A tryptophan closed the chain of the target, the T6SS Transcription factor RovC-like DNA binding domain-containing protein, and lay at the edge of a largely helical binding site. Facing that site was a 63-residue minibinder, which made contact mainly through its first and third helices.

Target sequence: MVRRPRPSPDPNIIACAPDVPELTDYDYTLFICYVRLLDAEKEGADWREVAKIVLKADPDRDFVYAKRCYDTHLARAHWMTKHGYRHLLREADDEW

Starting binder: SMSPREYEEQKLEAAYLFRKHHIEIQGIPESFLRRYEEAKKKKSQKEALKELVRNVDEYEAAQ

Here is the predicted structure of the unmutated complex.
């Protein structure tokens, strides 16, 4: 098994989350942030505050960047709930 | 640096949290999460998580 990076509470965040059908090393570093995005969405939080606080992407400084960062990372977080967790479990233990 | 066991435990916890969010988003009965917590008392987290995944998959297939 290829060693993956550990999840980070303060990862390096890129402008656009992955859009591929497999887990990436970036995803592993982002697990905590993905869960935070999902928690915030469930609570009805303002996406502008979420992008600023969770993704360090301030829409008041660069609206287009922050919106794309938020939209792609939230979409990736949802992909994790639907599909990614299965890949994660399979990589952790091939007995699945 | 993190041991292989600690790393696996982190990945299992992450997978659980994503699965829990799926359950909550889709309105799947919370009883599945309670059964998971009970299973953990008798089994490893890994085995309990395998059961949770299977049980929810079967529930969704029956809908």
């Amino acid at each position: 098994m290829v060693r993956r990076p550990r999840p980070s509470p303060d990862p390096n965040i890129i402008a656009c989350a992955p859009d591929v059908p497999e887990l990436t090393d970036y995803d592993y570093t982002l697990f905590i942030c993905y869960v935070r995005l999902l928690d915030a969405e469930k609570e009805g939080a303002d996406w502008r505050e979420v992008a600023k606080i969770v993704l360090k992407a301030d829409p008041d400084r660069d609206f287009v960047y922050a919106k794309r960062c938020y939209d792609t990372h939230l979409a990736r977080a949802h992909w994790m709930t639907k599909h990614g967790y299965r890949h994660l479990l399979r990589e952790a233990d091939d007995e699945w | 640096s993190m041991s292989p066991r600690e790393y696996e435990e982190q990945k299992l916890e992450a997978a659980y949290l994503f699965r829990k969010h799926h359950i909550e988003i889709q309105g799947i009965p919370e009883s599945f999460l309670r059964r998971y917590e009970e299973a953990k008392k008798k089994k490893s987290q890994k085995e309990a998580l395998k059961e949770l995944v299977r049980n929810v998959d079967e529930y969704e297939a029956a809908q």

Nothing was measured in a laboratory: the structures were predicted, and every outcome was judged from them by computation. Each round placed one mutation in the running best, which was replaced only when a variant ranked above it.

Round 1 tried M2A, which was predicted to come out level with the running best. The methionine, in the binder's opening loop, had rested against target R6, and alanine only grazed that residue. The contact apparently contributed little, and M2 stayed.

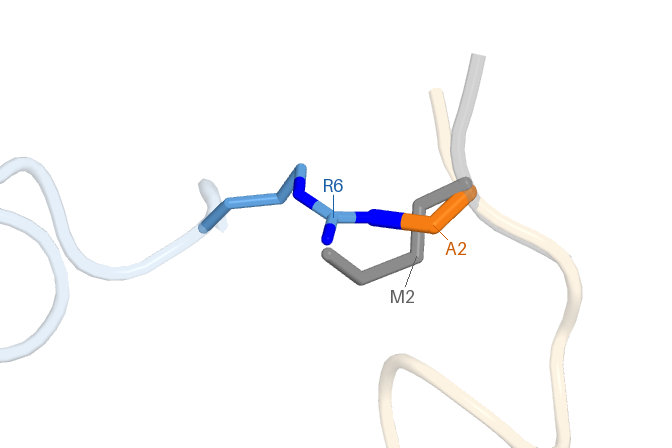
M2A beside target R6, with the old side chain in gray, the new one in orange and the target in blue. Here and below, any dashes link polar atoms that lie close in one sampled model; the text counts only contacts that most of the models share.

In round 2, the binder bearing F18L performed like the running best in the prediction. From helix 1, F18 had reached target F31, Y34, V35, L38, M80 and T81. Leucine kept F31, M80 and T81 and added target Y85, while binder L17 picked up target F31 and binder K11 formed a salt bridge with target E91. These gains may have offset leucine's shorter reach, but F18 was retained.

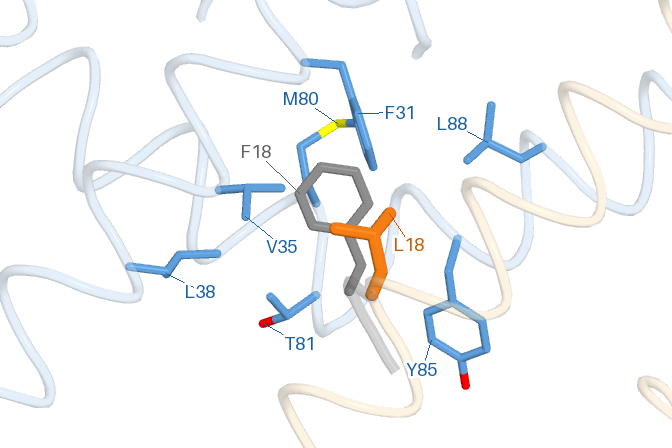
F18L among target F31, V35, L38, M80, T81 and Y85.

K46E, in round 3, rendered the binder neither more nor less potent in the model. On helix 3, the lysine's salt bridge to target D93 gave way to two neighboring negative charges. Since even a charge reversal was tolerated, that bridge was probably worth little.

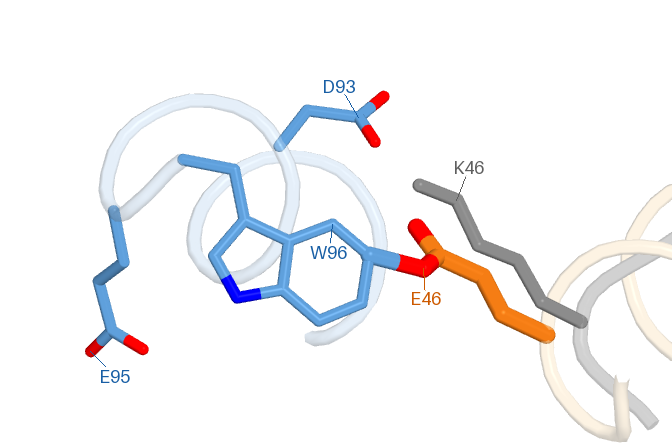
K46E near target D93, E95 and W96.

The A15R mutation of round 4 seemed to hurt predicted binding badly. The alanine on helix 1 had nestled against target Y85, L88 and L89, whereas the arginine variant could not be placed reliably on the target. A long, charged side chain was presumably a poor match for that hydrophobic patch.

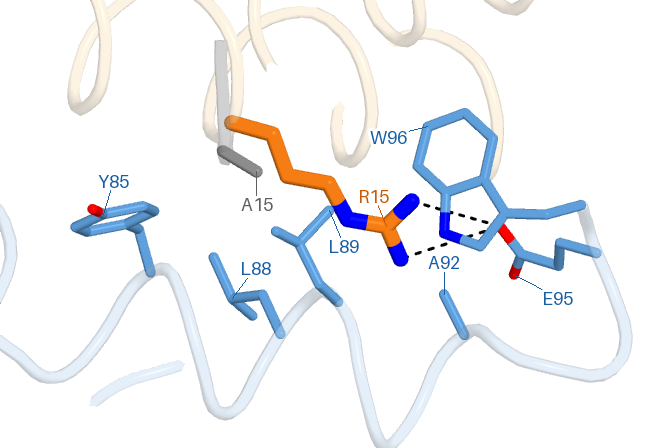
A15R with target Y85, L88, L89 and A92.

With F18R, in round 5, the binder was expected to bind far less strongly. No dependable binding mode emerged, so there were no new contacts to interpret. Leucine had been acceptable here, which suggested that the surface around target F31 and M80 needed a nonpolar partner and could not accommodate a buried charge.

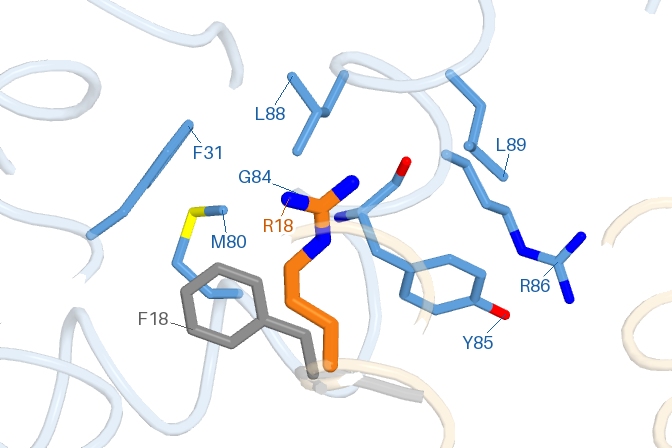
F18R laid onto the earlier design's pose, with target F31, M80, Y85 and L88.

Round 6 placed H21Y in the running best and shifted predicted binding unfavorably. Like the histidine on helix 1, tyrosine touched target L38 and hydrogen-bonded to target D39. It also reached target V35, and binder V53 gained a contact with target W96. The contacts did not explain the decline.

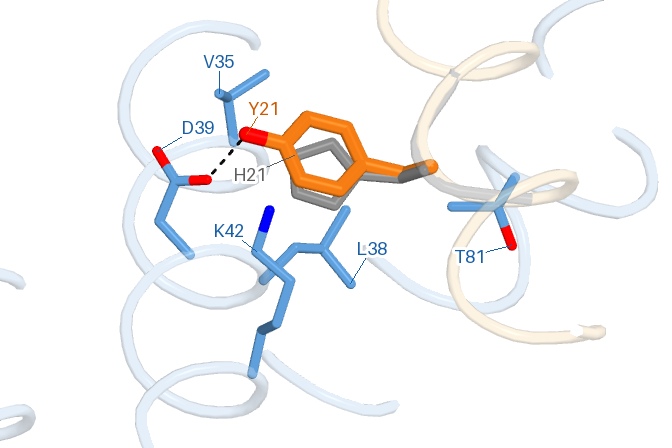
H21Y beside target V35, L38 and D39.

Round 7 tried L49D, which was predicted to fall far behind the running best. The leucine on helix 3 had leaned on target L89, and with aspartate the modelled complex became uncertain. A carboxylate is costly to strip of water, so it may have disrupted this nonpolar contact or the binder's own packing.

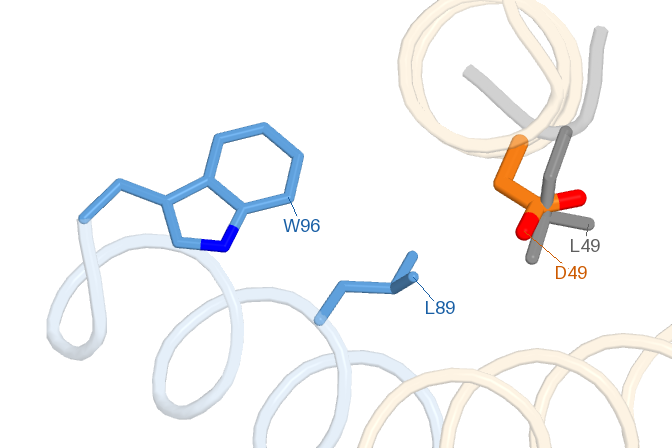
L49D near target L89 and W96.

In round 8, the binder bearing E24V was computed to perform about as well as the running best. The glutamate on helix 1 had formed a salt bridge with target K42, and valine simply lay against the same lysine. This charge pair also looked dispensable, and the starting design remained in place.

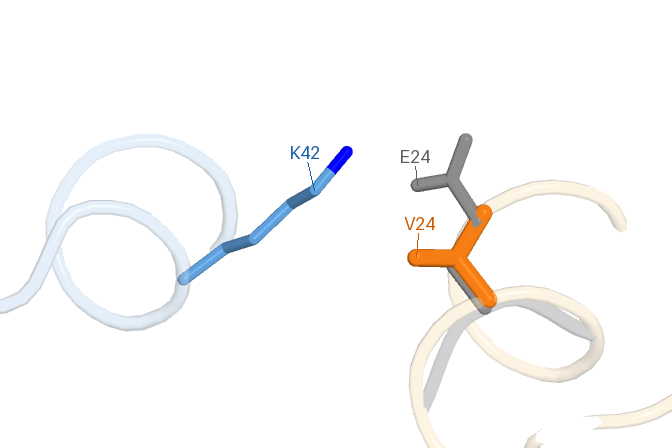
E24V beside target K42.

K46Y, in round 9, rendered the binder more potent in the prediction. Tyrosine replaced the salt bridge to target D93 with a hydrogen bond and lay against both A92 and D93 of the target, while binder E8 gained a contact with target E95. Lysine and glutamate had been interchangeable here, so the benefit plausibly came from the ring's broad packing surface. K46Y was carried forward.

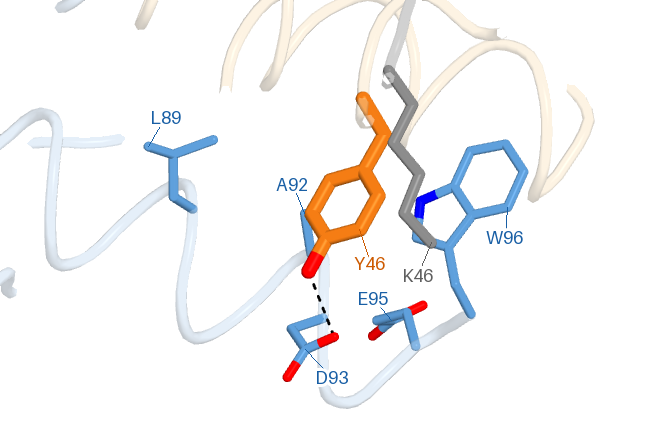
K46Y with target L89, A92, D93 and W96.

The K11Y mutation of round 10 seemed to hurt modelled binding. The lysine on helix 1 had lain against target Y28. Tyrosine kept that contact, touched target L88 and hydrogen-bonded to the backbone of target R4. However, binder Y7, E8 and F18 lost their packing against target R4, E95 and L88, respectively. The ring may have made its contacts at its neighbors' expense, and K11 stayed.

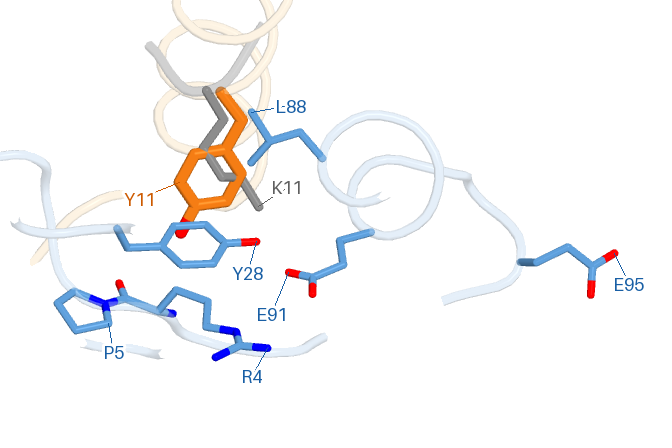
K11Y among target R4, Y28, L88 and E95.

With A14Y, in round 11, the binder was expected to bind more strongly. Alanine on helix 1 had touched only target F31, whereas tyrosine spread across target P7, F31, I32 and V35. A few contacts slipped elsewhere, including binder F18 with target L88, but covering this nonpolar surface apparently outweighed them. A14Y joined K46Y in the running best.

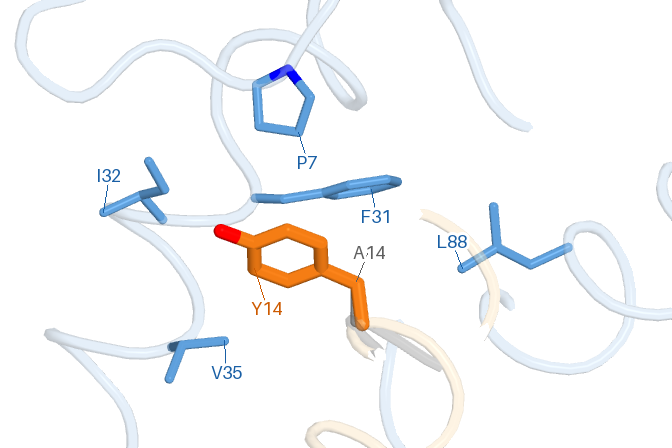
A14Y with target P7, F31, I32 and V35.

Round 12 placed A15Y in the running best and shifted predicted binding sharply for the worse. Alanine now touched only target L88, while tyrosine reached target Y85, L88 and L89, and binder R19 lost its hydrogen bond to the backbone of target T81. That loss alone hardly explained so large a drop; perhaps the rigid ring and its polar hydroxyl fitted the space poorly.

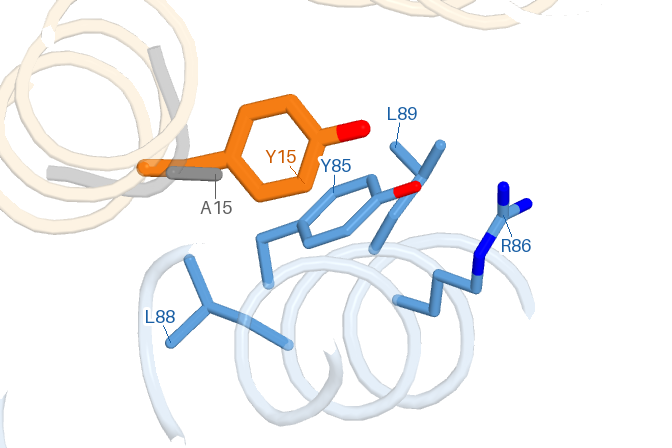
A15Y beside target Y85, R86, L88 and L89.

Round 13 tried A15L, which was predicted to come out ahead of the running best. Leucine extended alanine's contact with target L88 to target Y85 and L89. Binder R5 and L12 also met target W96, and binder E8 regained target E95, although binder L49 let go of target L89. Leucine touched the same three residues as tyrosine, so the difference probably lay in fit: the patch seemed to suit a medium, wholly nonpolar side chain. A15L was kept.

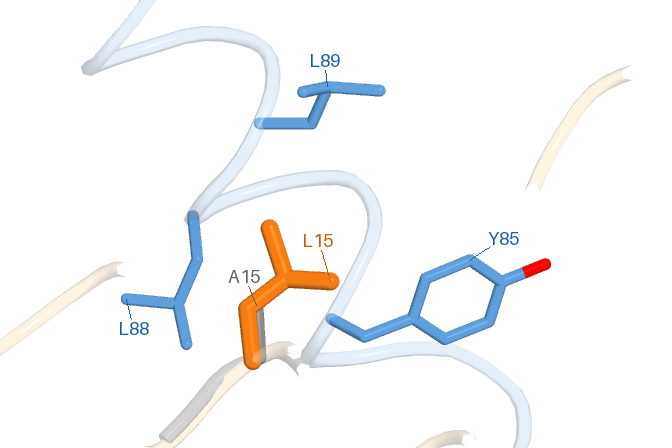
A15L beside target Y85, L88 and L89.

In round 14, the binder bearing Y7K matched the running best in the computed ranking. Early in helix 1, the tyrosine had hydrogen-bonded to the backbone of target R4 and P5 and rested on target R4 and R6. Lysine made no lasting contact, which suggested that these interactions with the target's opening loop added little. Y7 stayed.

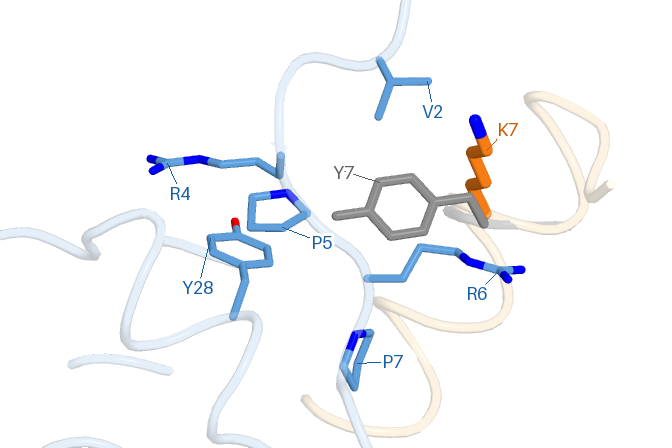
Y7K near target R4, P5, R6 and P7.

Y46R, in round 15, rendered the binder less potent in the model. By then the tyrosine was touching target L89, A92, D93 and W96. Arginine formed a salt bridge with D93 and a hydrogen bond to the backbone of A92, but gave up L89 and W96, and binder R5 and L12 lost target W96 too. Aromatic packing again seemed to matter more here than charge, and Y46 was retained.

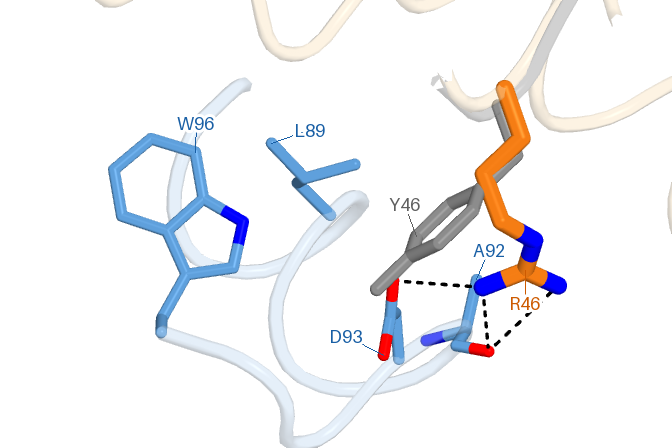
Y46R with target L89, A92, D93 and W96.

The L12M mutation of round 16 seemed to hurt predicted affinity. Leucine on helix 1 had sat against target W96, while methionine touched target A92 instead. Both are hydrophobic, so the branched, less flexible leucine may simply have offered the tryptophan a better surface. L12 stayed.

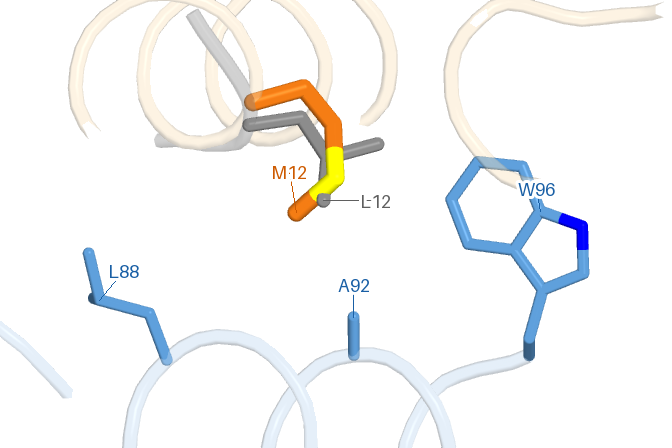
L12M near target L88, A92 and W96.

With R19L, in round 17, the binder was expected to bind more strongly. The arginine on helix 1 had lain against target Y85 and hydrogen-bonded to the backbone of target T81. Leucine kept only the Y85 contact, while binder H21 recovered its packing and hydrogen bond with target D39. A nonpolar neighbor may have suited Y85 better, though the restored contacts could also have contributed. R19L was carried forward.

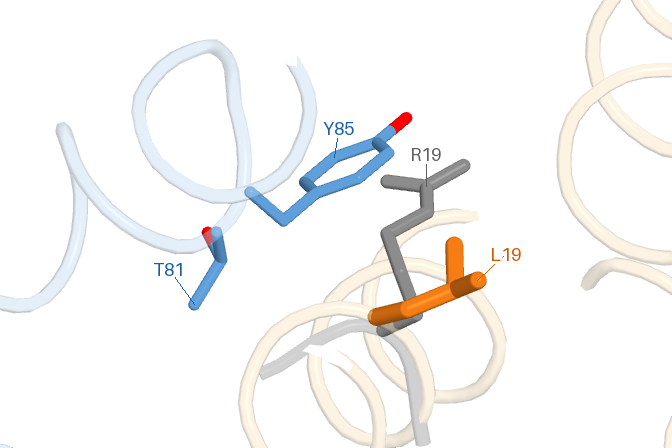
R19L beside target T81 and Y85.

The overall best design combined A14Y, A15L, R19L and K46Y. It ranked far above the start in the predictions, and its interface was modelled with confidence.

Final binder: SMSPREYEEQKLEYLYLFLKHHIEIQGIPESFLRRYEEAKKKKSQYEALKELVRNVDEYEAAQ

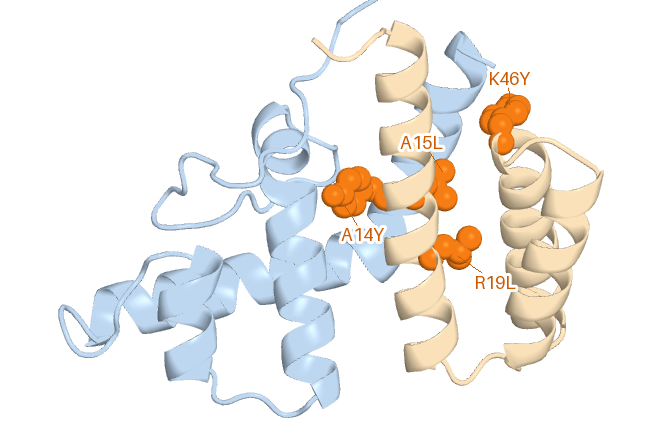
The final complex, with the target in pale blue, the binder in pale orange and the side chains that differ from the start as orange spheres.

Taken together, the predictions favored a hydrophobic face on binder helix 1. That meant tyrosine at 14 against target P7, F31, I32 and V35, leucine at 15 against target Y85, L88 and L89, phenylalanine or leucine at 18 against target F31 and M80, and leucine at 19 against target Y85. Around the target's terminal W96, they preferred leucine at binder position 12 and tyrosine at 46.

Binder positions 2, 7 and 24 tolerated the substitutions tried, and the salt bridges to target K42 and D93 appeared to count for little. The predictions argued most strongly against arginine at binder positions 15 and 18, aspartate at 49 and tyrosine at 15, and they also disfavored tyrosine at 11 and 21. They pointed toward keeping charge off the hydrophobic patches and matching each side chain to the available space, since extra contacts alone did not ensure a better design.